The target is a DUF5082 domain-containing protein from Bacillota.

Target sequence: MDSVSETVKTESIQSLQSTIRKMEKGLAQMAGKGTNTTLIEKRLRAVRAGLAVLESAWNQQAPPYGHEALAEARDVLRGMMPSIEKAYANSTAGSPQRTLLERRLTSLKLAIQELDDFLEGRCRAKVN

Starting minibinder sequence: MSEEEKAWDEIFKTYKEVKKKFKGNKKKIEQLDNILMHLFLVEDPDDPESIKKVAKKMEKLLK

Backbone model:
Amino acid sequence: MDSVSETVKTESIQSLQSTIRKMEKGLAQMAGKGTNTTLIEKRLRAVRAGLAVLESAWNQQAPPYGHEALAEARDVLRGMMPSIEKAYANSTAGSPQRTLLERRLTSLKLAIQELDDFLEGRCRAKVN
Amino acid sequence: MSEEEKAWDEIFKTYKEVKKKFKGNKKKIEQLDNILMHLFLVEDPDDPESIKKVAKKMEKLLK
């Protein structure tokens, strides 16, 4: 993670924060209409965990999540990727949609990588 | 009524129509819910045109 530019770090944090805000808004709309919220709640938890892990890695803090929550988040975020990748491939070059998708893909890839690294580190025996 | 509020009204109106038409059809309801989730995954819920675009995708289930 230390090889990631400060610009990419900032954009990735902002992208995840924006995604969380939009999902929270959508959750409120769906809950107010009695719509099934299970899937959006699951994804919101995963994005929140991904943001927390990136912030912890880049601010040298432990994330406030246990191993099982982080493993679930990693799996949920990985499951979100194919639809986003397909939409990116189909998006128009230079469009605002392409920029949004590019930043979302980048931020999620970084979050998934950090989740992988954290989960591997928690499984390794280390003398400290 | 703001353009965003009109778009949210449209998407949930369409959602309810599809859900009523396919009541008891779990496969169609899952398709409907997945289309709604695209708004947050690949579109922009702050953009009224994105909300309307997703609503039109839902309308295709009514055919």

The structures and binding effects described here may be plausible, but all are computed and none has been measured.

What does H38N, in the binder's second helix, do?

Prediction: The swap makes a better predicted binder and gives us a new working design. Asn38 only grazes the target's Ser83, as histidine did. Nearby, binder Met37 gains contact with target Arg43, while other contacts come and go. The smaller side chain may help its neighbours settle.

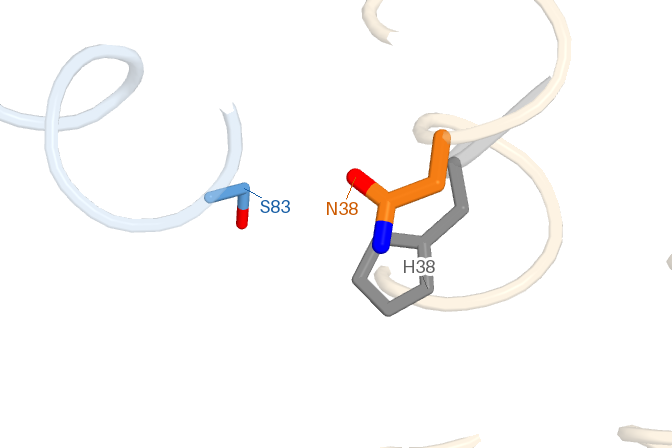
H38N beside target Ser83, with the old side chain gray, the new one orange and target residues blue. Here and below, any dashes link polar atoms that lie close in one sampled model; the discussion ignores those that don't recur across predictions.

What happens with F40Y, further along that helix?

Prediction: This design is expected to be a much weaker binder. Phe40 rests against the target's Gly26 and Ile40. Tyrosine keeps Gly26 and adds a backbone hydrogen bond to target Arg104, but trades Ile40 for Met30, which binder Met37 stops touching. The added hydroxyl may crowd these surroundings, and Phe40 stays.

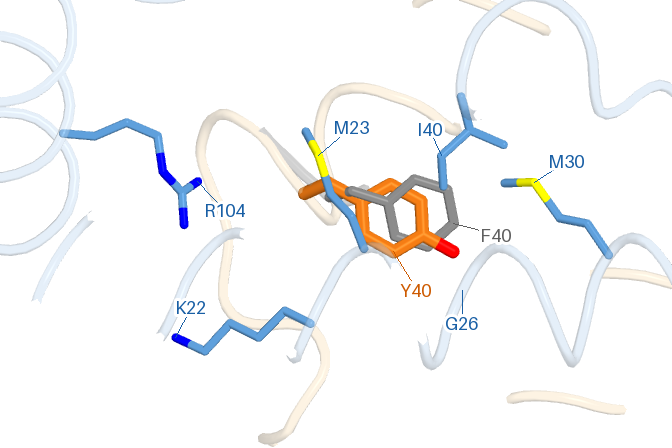
F40Y among target residues including Gly26, Met30, Ile40 and Arg104.

How does N34E, also in the second helix, fare?

Prediction: It yields a better predicted binder and joins the working design. Asn34 hardly reached the target's Arg43. The longer, negatively charged glutamate forms a salt bridge with it, and also lies against target Ser83 and hydrogen-bonds to it. Charge and reach together probably explain the gain.

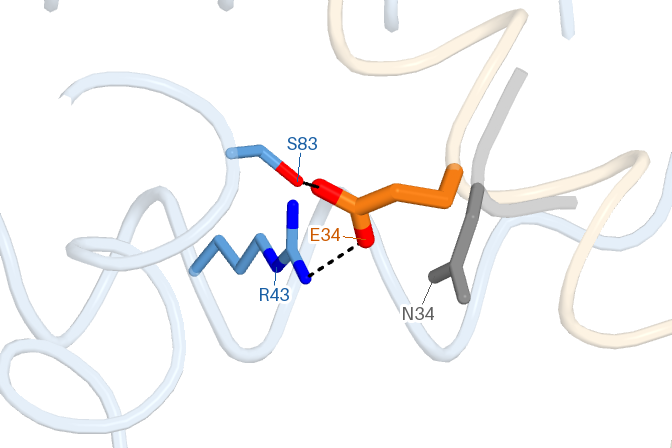
N34E with target Arg43 and Ser83.

What about M37F and F40I in the second helix, with P45D in the following loop?

Prediction: The result is a far poorer predicted binder and is dropped. Phe37 exchanges the target's Met30 and Leu39 for Met23 and Met80. Binder Ile40 loses the ring's contacts with target Lys22 and Met23. Asp45 forms a salt bridge with Lys22, but proline's backbone hydrogen bond to target Lys25 disappears. Disturbed hydrophobic packing is a plausible cause, though no swap can be singled out.

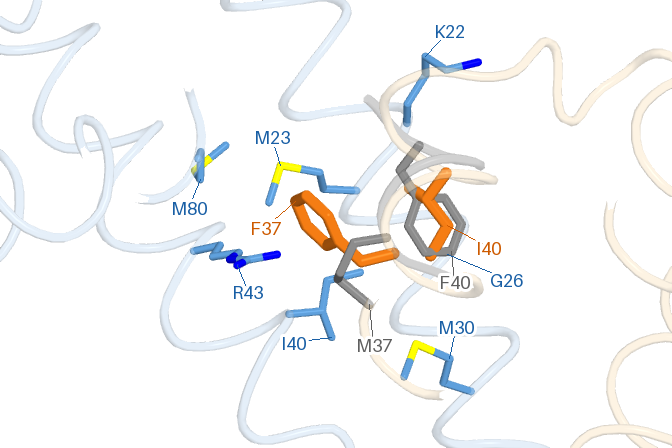
M37F and F40I among target residues including Met23, Gly26, Met30, Ile40 and Met80.

What follows from Y15V in the first helix?

Prediction: A much weaker binder is expected, so Tyr15 remains. Its ring lies against the target's Thr35, in a loop that the short valine scarcely reaches. Binder Lys16 also loses its hydrogen bond to the backbone of target Lys33. The ring seems to steady this edge of the interface.

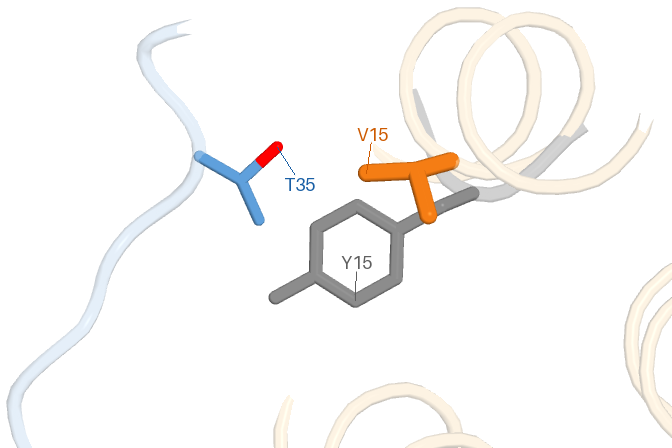
Y15V next to target Thr35.

How does F40Y behave now that Glu34 is present?

Prediction: It is again a far poorer predicted binder, and Phe40 is kept. Tyrosine hydrogen-bonds to the target's Gln29 and touches Met30, but gives up target Lys22, Met23 and Ile40. The binder's Glu4 also loses its salt bridge to target Lys25. In this setting, the new bond apparently cannot repay the lost packing.

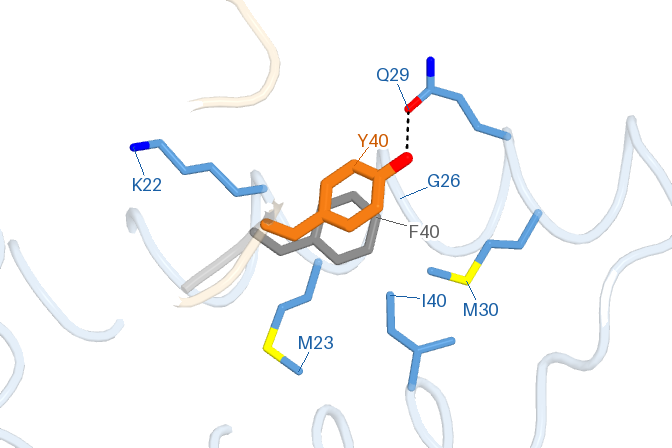
F40Y with target Lys22, Met23, Gly26, Gln29, Met30 and Ile40.

What comes of combining E4D in the first helix, M37D in the second and D44E in the loop?

Prediction: The trio is expected to be a much weaker binder and is discarded. The shorter Asp4 loses the salt bridge to target Lys25, while the longer Glu44 gains one to target Lys22. Asp37 gives up methionine's contacts with target Met30 and Ile40 and pairs with target Arg43, which binder Glu34 no longer bridges. Placing a charge by that hydrophobic patch may be costly, but the effects are entangled.

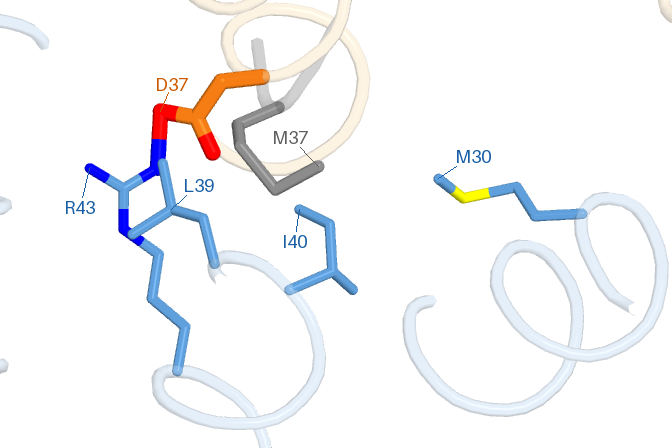
M37D with target Met30, Leu39, Ile40 and Arg43.

Does I29S, in the second helix, change anything?

Prediction: The design is about equally good as a predicted binder, and Ile29 stays. Neither side chain makes lasting contact with the target, which probably explains the indifference.

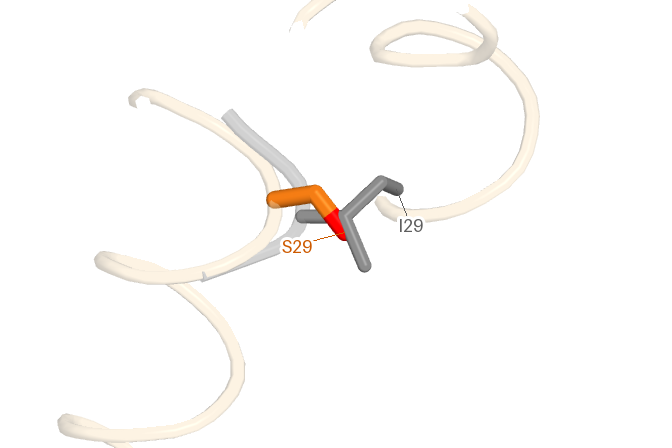
I29S, with no target residue close enough to be drawn.

What do L36F and L41Y in the second helix do alongside P45K in the loop?

Prediction: They make a poorer predicted binder and are not kept. Phe36 meets the target's Met30, as leucine did. Tyr41 retains target Met80 and Ile84, adding contact with Thr19 and a hydrogen bond to Arg43. Lys45 loses proline's snug fit against target Lys22 and its backbone bond to Lys25. Repulsion among the lysines could contribute, although this trial cannot isolate it.

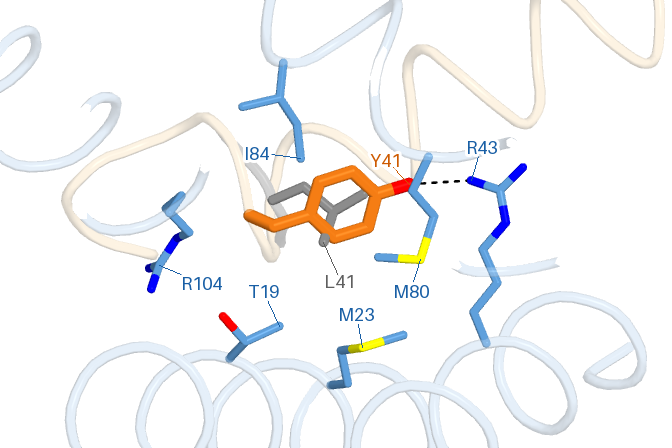
L41Y among target residues including Thr19, Arg43, Met80 and Ile84.

How does V42E, at the end of the second helix, turn out?

Prediction: A weaker binder is expected, and valine stays. Val42 nestles against the target's Ala87 and Leu101. Glutamate keeps Ala87 and gains a backbone hydrogen bond to target Gln97, but leaves Leu101 and touches target Ser83, which binder Glu34 releases. This largely nonpolar spot probably disfavors a charge.

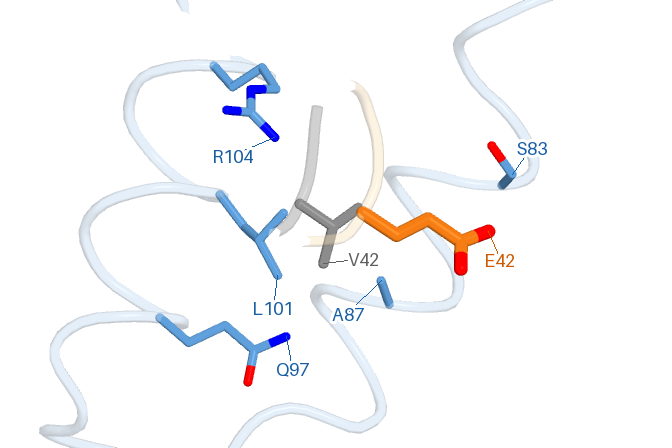
V42E near target Ser83, Ala87, Gln97 and Leu101.

And L41I and V42K together with the loop swap P45D?

Prediction: This is a much poorer predicted binder, leaving the working design unchanged. Ile41 preserves leucine's contacts with target Met80, Ile84 and Arg104. Lys42 keeps target Leu101 but loses Ala87, and Asp45 loses the backbone bond to target Lys25. A charge at position 42 is again a suspect, though either other swap could share the blame.

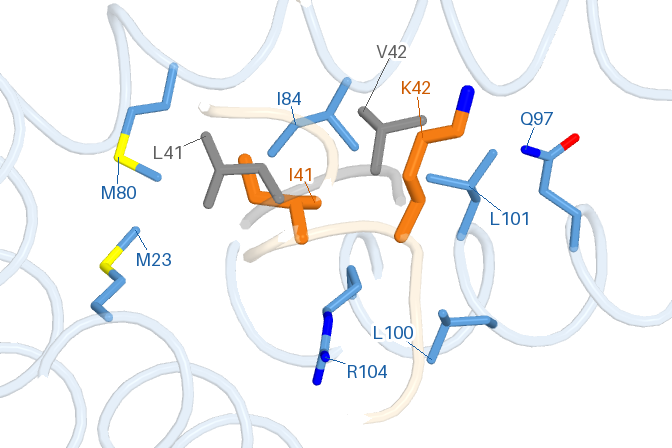
L41I and V42K with target residues including Met80, Ile84, Leu101 and Arg104.

What is the effect of F12W in the first helix, D33L in the second and E43Q in the loop?

Prediction: Together they are expected to give a far weaker binder, and none is adopted. Trp12 keeps the target's Gln29, Met30 and Lys33 but loses Thr35, while binder Asp9 and Lys16 lose their links to Lys33. Binder positions 33 and 43 only brush the target, before and after. The bulkier ring may unseat the first helix, but it is not tested alone.

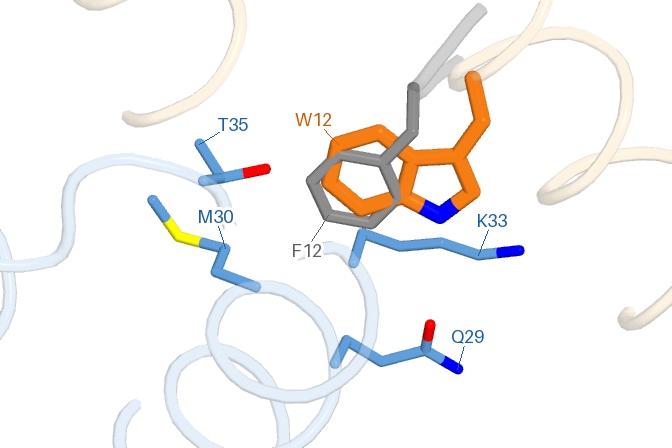
F12W against target Gln29, Met30, Lys33 and Thr35.

What happens when W8T in the first helix accompanies M37A and F40Y in the second?

Prediction: The combination is a better predicted binder and becomes the working design. Thr8 largely gives up tryptophan's contacts with target Lys25 and Gln29. Ala37 keeps only target Leu39, releasing Met30, Ile40 and Arg43. Tyr40 now spans target Lys22, Gly26, Gln29, Met30 and Ile40 and hydrogen-bonds to Gln29, while binder Asn38 gains a hydrogen bond to Arg43.

Tyrosine alone was harmful, so context matters. Trp8 and Met37 touched parts of the surface that Tyr40 now covers, and shrinking them plausibly makes room. Whether both reductions are needed is unknown.

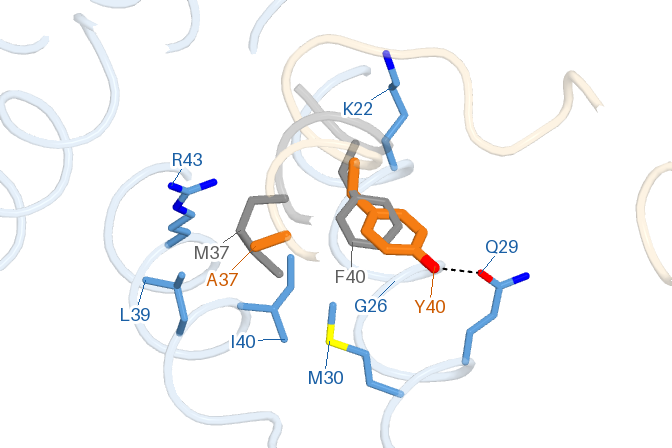
M37A and F40Y with target residues including Gly26, Gln29, Met30, Leu39 and Ile40.

What does the loop swap E43Q do by itself?

Prediction: It is expected to be neither a stronger nor a weaker binder to any real degree, so Glu43 stays. Glutamate's link to target Lys22 is a backbone hydrogen bond, and glutamine merely skims Lys22 and Gln97. Neither that bond nor the charge appears important.

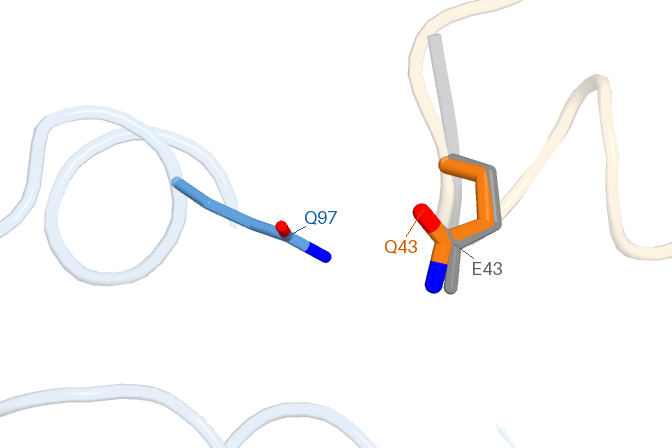
E43Q near target Gln97.

How does Y40L, back in the second helix, compare?

Prediction: Leucine makes a far poorer predicted binder, and Tyr40 is retained. It still touches the target's Gly26 and Ile40, but loses Lys22, Gln29 and Met30, including the hydrogen bond. Glycine has no side chain, so it likely leaves a hollow that a broad ring fills better.

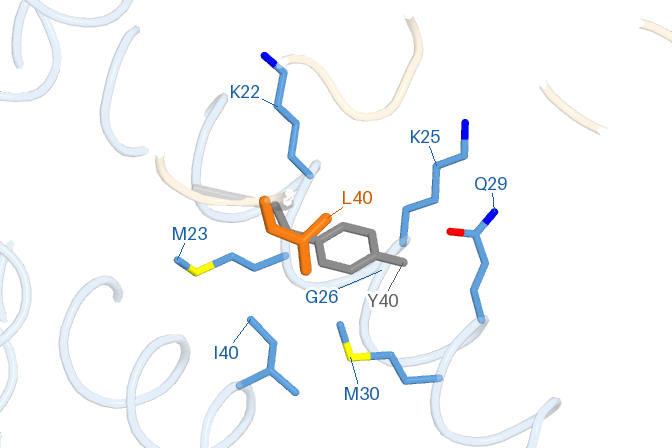
Y40L among target residues including Lys22, Gly26, Gln29, Met30 and Ile40.

What about F12E and Y15E in the first helix, plus D46W in the loop?

Prediction: A much weaker binder is expected, and the swaps are set aside. Glu12 forms a salt bridge with target Lys33 but abandons Gln29, Met30 and Thr35, and binder Asp9 and Lys16 lose hold of Lys33. Glu15 still touches Thr35 and hydrogen-bonds to it. Trp46 lies against target Lys22 and Lys25, replacing the salt bridge to Lys25. The new polar bonds may be poor substitutes for the first helix's rings, though the loop swap could matter too.

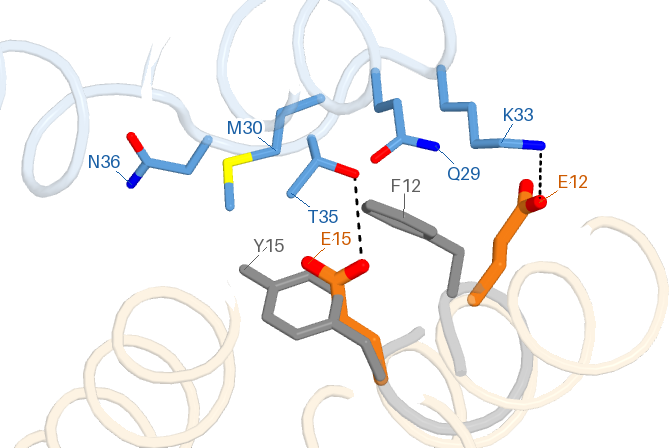
F12E and Y15E with target Gln29, Met30, Lys33, Thr35 and Asn36.

Where do Y40Q and V42I in the second helix lead, combined with D46I in the loop?

Prediction: They produce a much poorer predicted binder and are not carried forward. Of tyrosine's target partners, Gln40 keeps only Gly26. Ile42 shifts from target Ile84 toward Ser83, and Ile46 loses the salt bridge to target Lys25. Binder Glu34 also parts from target Arg43. Losing the ring probably hurts, as it did with leucine, but its share is uncertain.

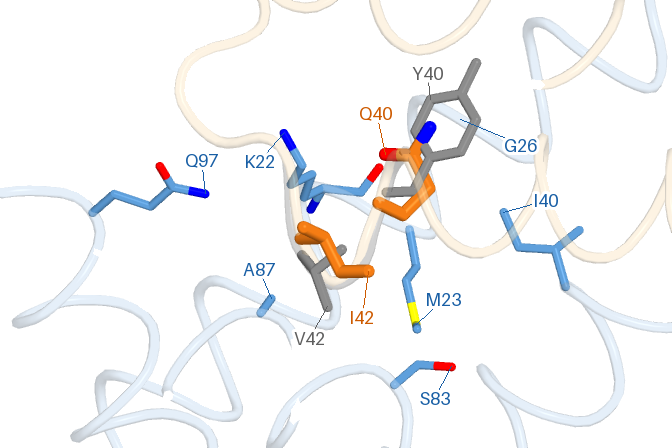
Y40Q and V42I with target residues including Gly26, Ile40, Ser83 and Ala87.

The best design overall carries W8T, N34E, M37A, H38N and F40Y. It is a far better predicted binder than the start, and its interface is modelled with confidence.

Final sequence: MSEEEKATDEIFKTYKEVKKKFKGNKKKIEQLDEILANLYLVEDPDDPESIKKVAKKMEKLLK

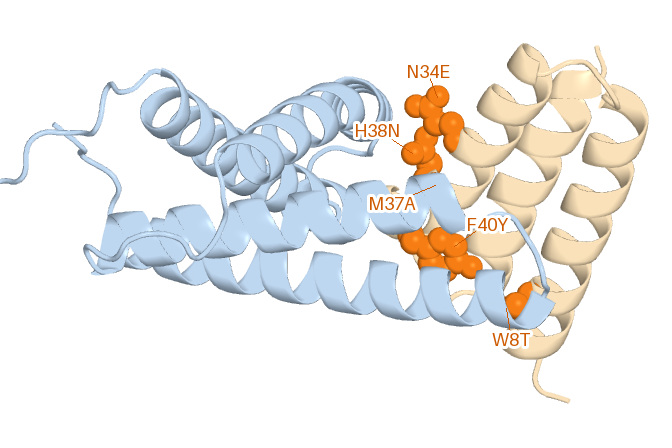
The final complex, with the target pale blue, the binder pale orange and the side chains that differ from the start as orange spheres.

For this target, the predictions favor an aromatic ring at binder position 40, over target Gly26 and Ile40. Tyrosine is favored only in the company of small residues at positions 8 and 37. They also favor keeping Phe12 and Tyr15 against the target stretch from Gln29 to Thr35, and the hydrophobic Leu41 and Val42 against target Met80, Ile84 and Ala87.

Around that core, the preferred side chains are polar: Glu34 and Asn38 near target Arg43 and Ser83. The best design also retains acids at positions 4, 9 and 46 facing target Lys25 and Lys33, and Pro45 beside target Lys22, though the evidence for these is indirect. Binder positions 29 and 43 each tolerate the swap tried alone there.

The predictions argue against removing the rings at binder positions 15 and 40, putting a charge at 42 and, less certainly, replacing Phe12 or making 37 bulky or acidic. A new hydrogen bond or salt bridge is not expected to help much if it costs the packing around it.